Q: What surface does this nanobody cover on its target, an archaeal DtxR-family iron-dependent repressor?
Target: MITEVEGKYIMAIYEAQMNGIVGIGPKKMAEIMNVKRPTAYEVLNKLAGMGYLKKDMGKYTLTEEGMALARRVVRNHRIIETMLYRMGIEADRACTIASRIQVNIEDDVVELICNRLGNPKECPHGRPIPEGVDK
Starting binder: QVQLVESGGGLVQAGGSLRLSCVVSGSTLGKYNLGWYRQAPGKQRELVAAINPFDITKYVDSVKGRFTISKDNAKKTVYLQMNSLKPEDTADYFCNLRNFINYGYNVWGQGTQVTVSS

Here is the predicted structure of the unmutated complex.
Amino acid sequence: MITEVEGKYIMAIYEAQMNGIVGIGPKKMAEIMNVKRPTAYEVLNKLAGMGYLKKDMGKYTLTEEGMALARRVVRNHRIIETMLYRMGIEADRACTIASRIQVNIEDDVVELICNRLGNPKECPHGRPIPEGVDK
Amino acid sequence: QVQLVESGGGLVQAGGSLRLSCVVSGSTLGKYNLGWYRQAPGKQRELVAAINPFDITKYVDSVKGRFTISKDNAKKTVYLQMNSLKPEDTADYFCNLRNFINYGYNVWGQGTQVTVSS
């Protein structure tokens, strides 16, 4: 089980990879998270110790397990965000609430929500919703 | 609250240069995708240039080699250097900021007009 904050670290490295960036070091992560460098270093090392990140040449990349987690967290975020938006919640507020829920919701509940939404392919911000774990 | 204020627009002859500035208040730049968009009369707003937290830049094809996006983290300012301006660059130019991670936080400036005369 990862925390809400740890989920944001995982998502940042995921987004970097989607932009062609190989890994994030503690200095850059601290800038992205707006925290002090030692704080970013501690969270990155904890996630690496849990098997979600791999440290190589001072940068942290997603492991296979880390990528699977990142896809699940992103999917949860974007499905929850879409649900809240369609219920009339303003998009930025929906994103904030989804960020708090994204690591703390059961996969089967997310899939039920997704089905009720009509299996959307994109979130309200036009970002693709990763496919769930099939079969 | 994050706010964006653009400046530097104006009237310029074709072939000339302008530098747009966008001052960001209420946050540091480090967690945002930053960009310049433009909207000509009767057209949809289009991306012109963007820069992410890793300083990777993107440009629409029509401005490549002529426009340069940059940022100054200490001054919390995003710049668009526009060289070799053409009449088709005439538009309102808008600064944009959104979260790198989730894309969800989306802030626009009020815009600055650029008019390029032949």

A: It covers several helices and adjoining loops, with both greasy and charged side chains. Structures and binding effects here are model predictions, so experiments might disagree. Numbering is sequential along each chain. Every substitution is in the binder, applied to the baseline, the best design so far.

Q: In CDR2, the backbone of P53 hydrogen-bonds to target K28. How does P53W compare with the baseline?

A: It is predicted to fall far short. No reliable binding arrangement emerges, perhaps because tryptophan is bulky and lacks proline's backbone constraint.

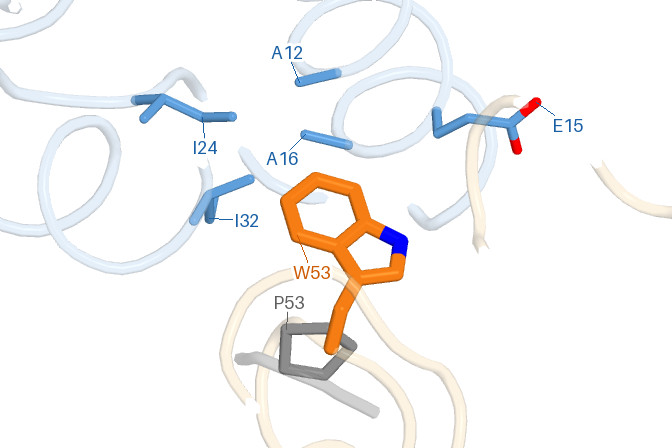
P53W near target A12, E15 and I32, with the old side chain gray, the new one orange and target residues blue. Each close-up shows one of several predicted models, with close polar atoms joined by dashes; the discussion ignores those that don't recur across predictions.

Q: What's the likely effect of P53R at that same K28 contact?

A: Likely a large loss, again with no dependable placement. Both results suggest a need for something compact and rigid.

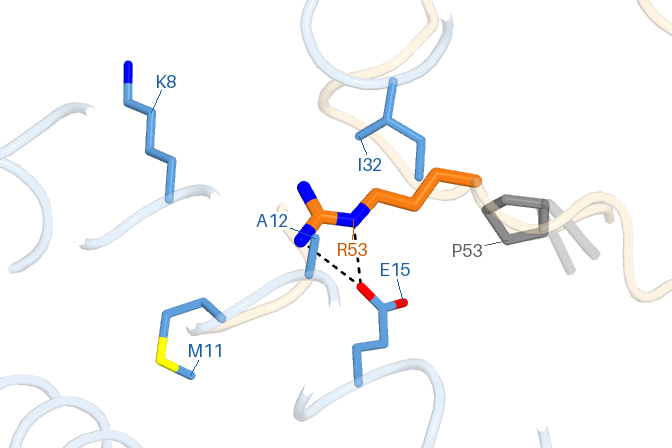
P53R near target K8, M11 and E15.

Q: In CDR3, Y103 rests against target R127, and G104 grazes target D92, C95 and H125. Is Y103F with G104L predicted to bind better?

A: No, far worse. The binder's position becomes uncertain. Leucine may crowd the site, but the missing hydroxyl could also matter.

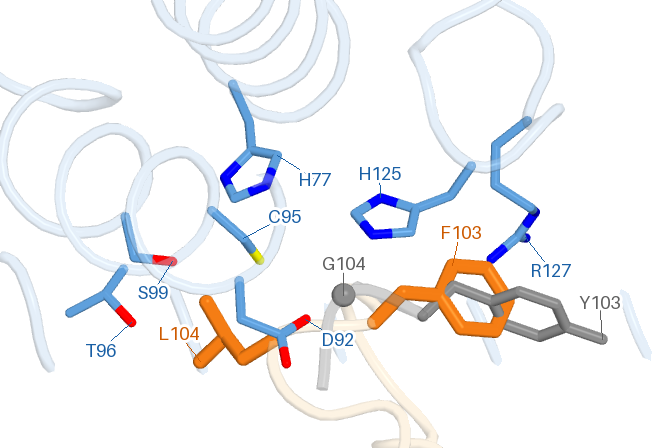
Y103F and G104L, laid onto the earlier pose, near target C95, H125 and R127.

Q: N102 contacts target H77 and C95 and hydrogen-bonds to target S99, while Y105 brushes target D92. True or false: N102D with Y105F boosts affinity.

A: True, predicted affinity rises, and this becomes the baseline. D102 only skims target T96 and S99, and F105 skims T96. However, binder R98 gains a salt bridge and binder N106 a hydrogen bond, both to target D92, while binder F100 reaches target I32. The loop seems to settle differently, though neither substitution can be credited alone.

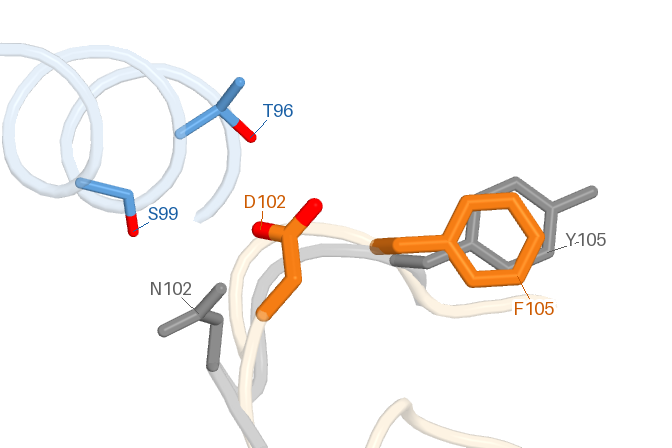
N102D and Y105F near target T96 and S99, with the old binder laid onto the new pose.

Q: CDR3's N99 has no stable contact with the target. How does N99G compare?

A: It is predicted to outperform the baseline and is carried forward. Glycine makes no stable contact either, so contacts don't explain the gain. Its backbone freedom may suit the loop.

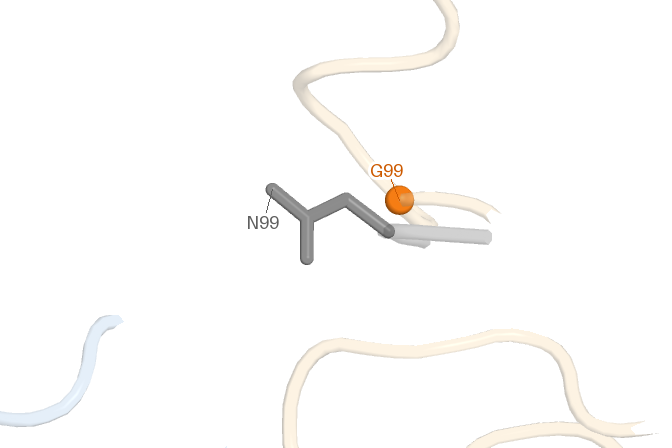
N99G, with no target residue close enough to draw.

Q: I101 now lies against target K8, M11 and A12. What's the likely effect of I101T?

A: Likely a large loss. Threonine keeps only A12. Binder F100 also reaches that residue, but a baseline salt bridge between binder D102 and target K8 disappears. A polar side chain probably suits this greasy patch poorly.

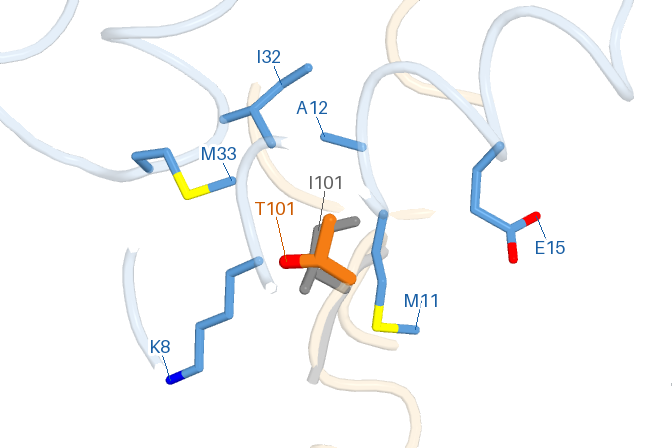
I101T near target K8, M11 and A12.

Q: D102 pairs with target K8, and F105 grazes target T96. Is D102Y with F105Y predicted to bind better?

A: No, worse. Y102 touches target K8 and S99 but offers no negative charge, and Y105 has no lasting contact. Binder N52 also loses its hydrogen bond to target N19. The missing charge is a plausible cause, though it isn't isolated.

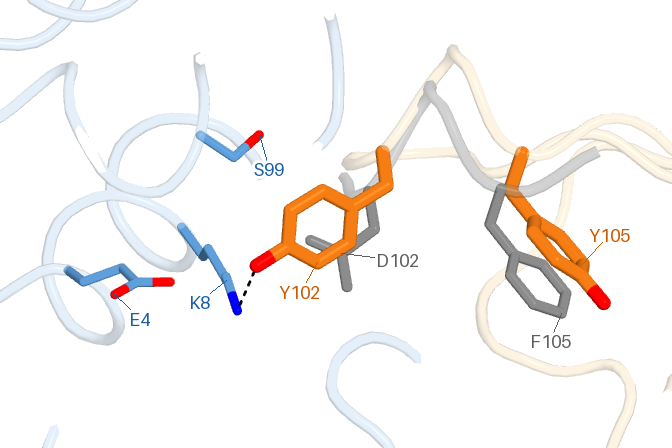
D102Y and F105Y near target E4, K8 and S99.

Q: Y103 sits against target C95, H125 and R127, with F105 brushing T96. True or false: Y103F with F105H boosts affinity.

A: False; predicted affinity drops sharply. F103 loses C95, H105 makes no regular contact, and binder D102 parts from target K8. Both poor designs containing Y103F carry another substitution, so the hydroxyl's role stays uncertain.

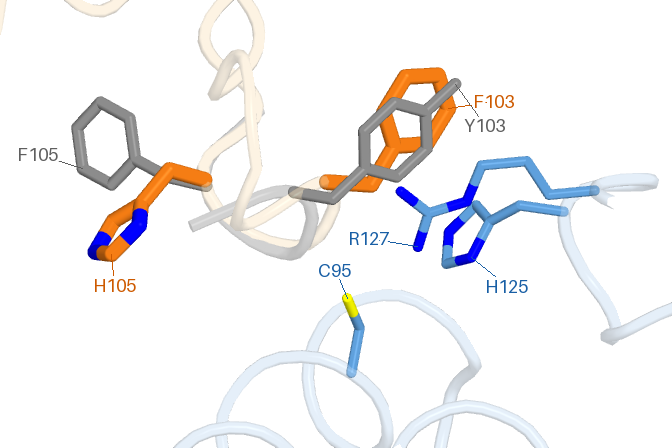
Y103F and F105H near target C95, H125 and R127.

Q: F100 leans on target E15 and I32. How does F100L compare?

A: It closely matches the baseline in predicted affinity and isn't kept. Leucine holds both contacts, so a ring seems unnecessary. Binder F54 trades target K28 for E15 and N19. The bridge to target K8 also goes, suggesting that its loss can be tolerated.

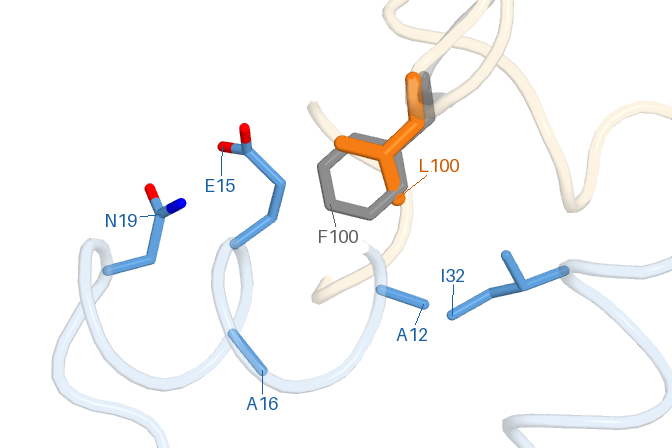
F100L near target E15, A16 and I32.

Q: R98 forms a salt bridge with target D92. What's the likely effect of R98H?

A: Likely a large loss. Histidine, shorter and mostly neutral, probably cannot sustain the pairing. It has no consistent target contact, while binder D102 loses target K8 and binder Y103 loses target C95.

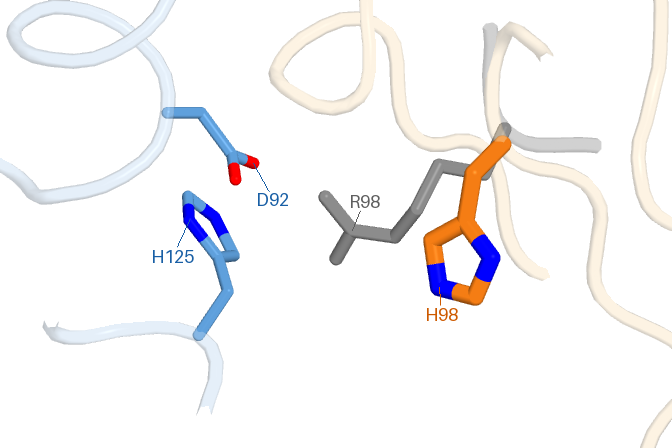
R98H near target D92 and H125.

Q: R98 and D102 bridge to target D92 and K8, respectively. Is R98K with D102G predicted to bind better?

A: No, far worse. Both bridges vanish, and G102 merely grazes target C95. Binder N52 and Y103 lose target N19 and H125, respectively. Lysine keeps the charge but may lack arginine's reach and forked tip, although D102G clouds that inference.

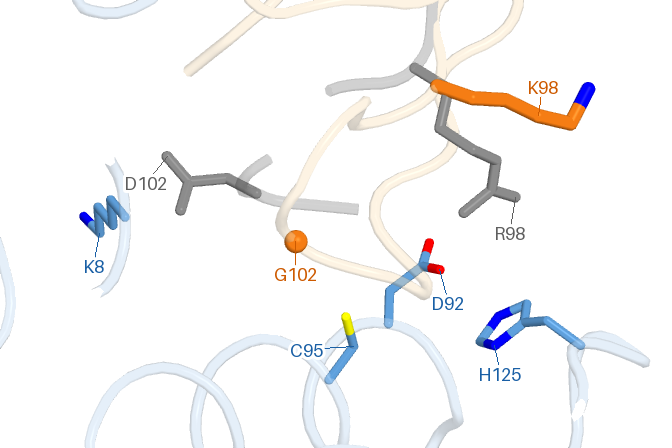
R98K and D102G near target K8, D92 and C95.

Q: CDR1's G30 skims target E31 and I32, while I101 meets target K8, M11 and A12. True or false: G30A with I101V boosts affinity.

A: False; predicted affinity stays about level, and the baseline stands. A30 rests on E31, V101 keeps K8 and A12, and binder N106 adds packing against target D92. Valine resembles threonine in shape, so polarity may explain the I101T result, unless G30A is compensating here.

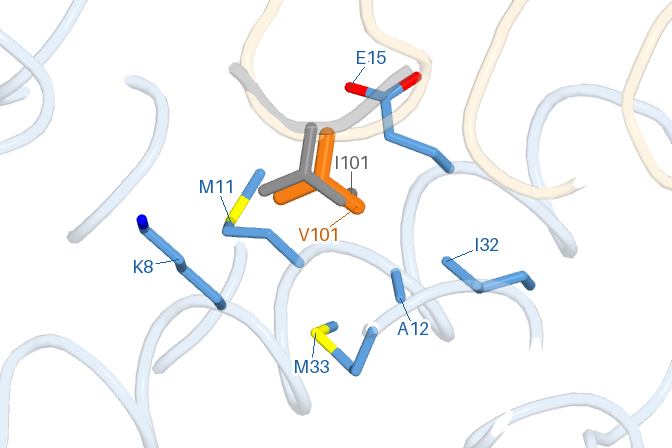
I101V near target K8, M11 and A12.

Q: How does Y103V compare, given tyrosine's contacts with target C95, H125 and R127?

A: It is predicted to fall short. Valine keeps those partners, though binder F100 loses target I32. A broad ring probably covers histidine and arginine better.

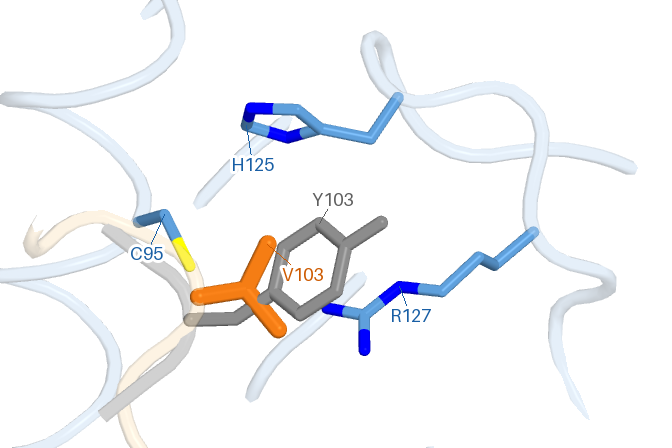
Y103V near target C95, H125 and R127.

Q: CDR2's F54 nestles among target A16, I21, I24, K28 and I32. What's the likely effect of F54Y?

A: Likely a loss. Tyrosine retains those contacts and hydrogen-bonds to the backbone of target A12, while binder K31 gains target N34. Burying a hydroxyl in this greasy pocket may cost more than the bond repays.

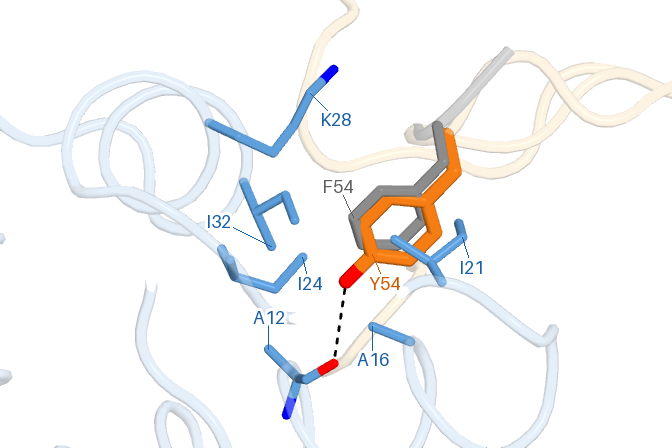
F54Y near target A12, I21, I24 and I32.

Q: N52 hydrogen-bonds to target N19. Is N52K predicted to bind better?

A: No, worse. Lysine only brushes N19, and binder P53 loses its backbone bond to target K28. The short amide probably helps position CDR2.

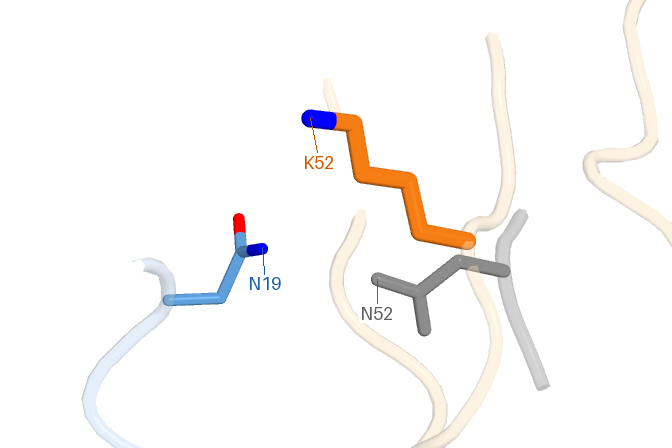
N52K near target N19.

Q: CDR2's I56 touches target N19 and I21, and D102 pairs with target K8. True or false: I56H with D102V boosts affinity.

A: False; predicted affinity falls steeply. H56 keeps only I21, and V102 lies against target T96 and S99 instead of K8. Binder N52, F100 and Y103 lose target N19, I32 and C95, respectively. Added polarity at 56 or lost charge at 102 could be responsible.

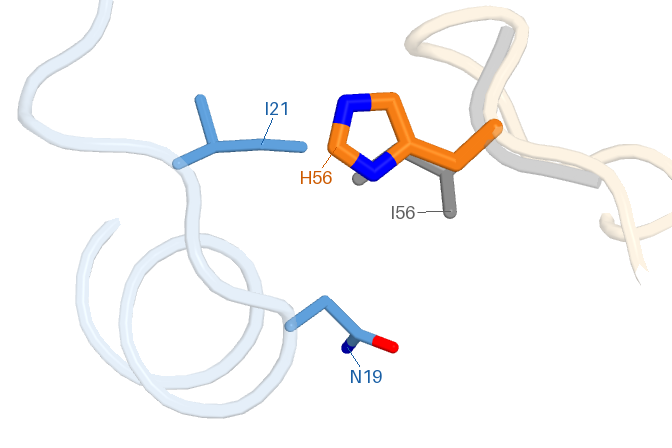
I56H near target N19 and I21.

Q: CDR1's K31 rests on target I32. How does K31Q compare?

A: It is predicted to outperform the baseline and is kept. Glutamine lies against target N34 instead. A neutral amide may suit that polar edge, though the contact change alone doesn't establish why.

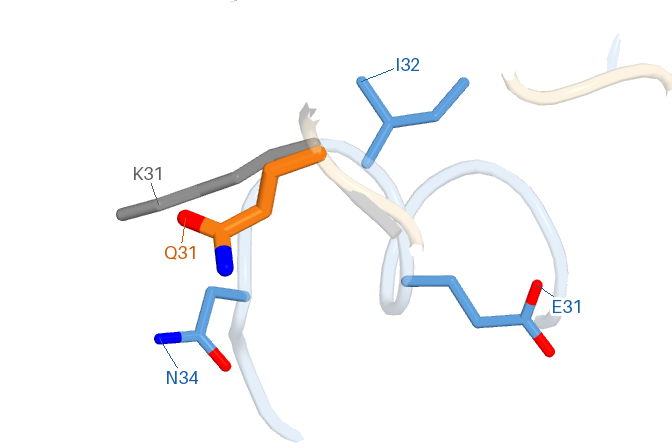
K31Q near target E31, I32 and N34.

Q: Which design is best overall?

A: The one carrying K31Q, N99G, N102D and Y105F. It is predicted to bind far better than the starting binder, with a confidently modelled interface.
Final binder: QVQLVESGGGLVQAGGSLRLSCVVSGSTLGQYNLGWYRQAPGKQRELVAAINPFDITKYVDSVKGRFTISKDNAKKTVYLQMNSLKPEDTADYFCNLRGFIDYGFNVWGQGTQVTVSS

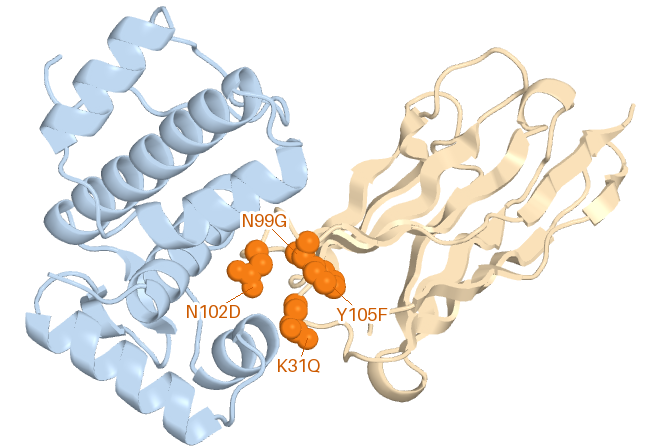
The final complex, with the target pale blue, the binder pale orange and side chains differing from the start as orange spheres.

Q: What does this target want from a binder?

A: In CDR2, the predictions favor F54 in the greasy pocket around target I21, I24 and I32, with compact P53 beside target K28 and N52 bonding to target N19. Binder I56 covers target I21, though it is never varied alone.

In CDR3, they favor hydrophobic side chains at 100 and 101, tyrosine at 103 against target H125 and R127, and glycine at 99. Binder R98 and N106 hold target D92, while D102 faces target K8, although the evidence for aspartate comes from paired substitutions. In CDR1, glutamine is preferred to lysine at 31.

The predictions argue against bulk at 53, added hydroxyls at 54 or 101, lysine at 52, valine at 103 and replacing R98.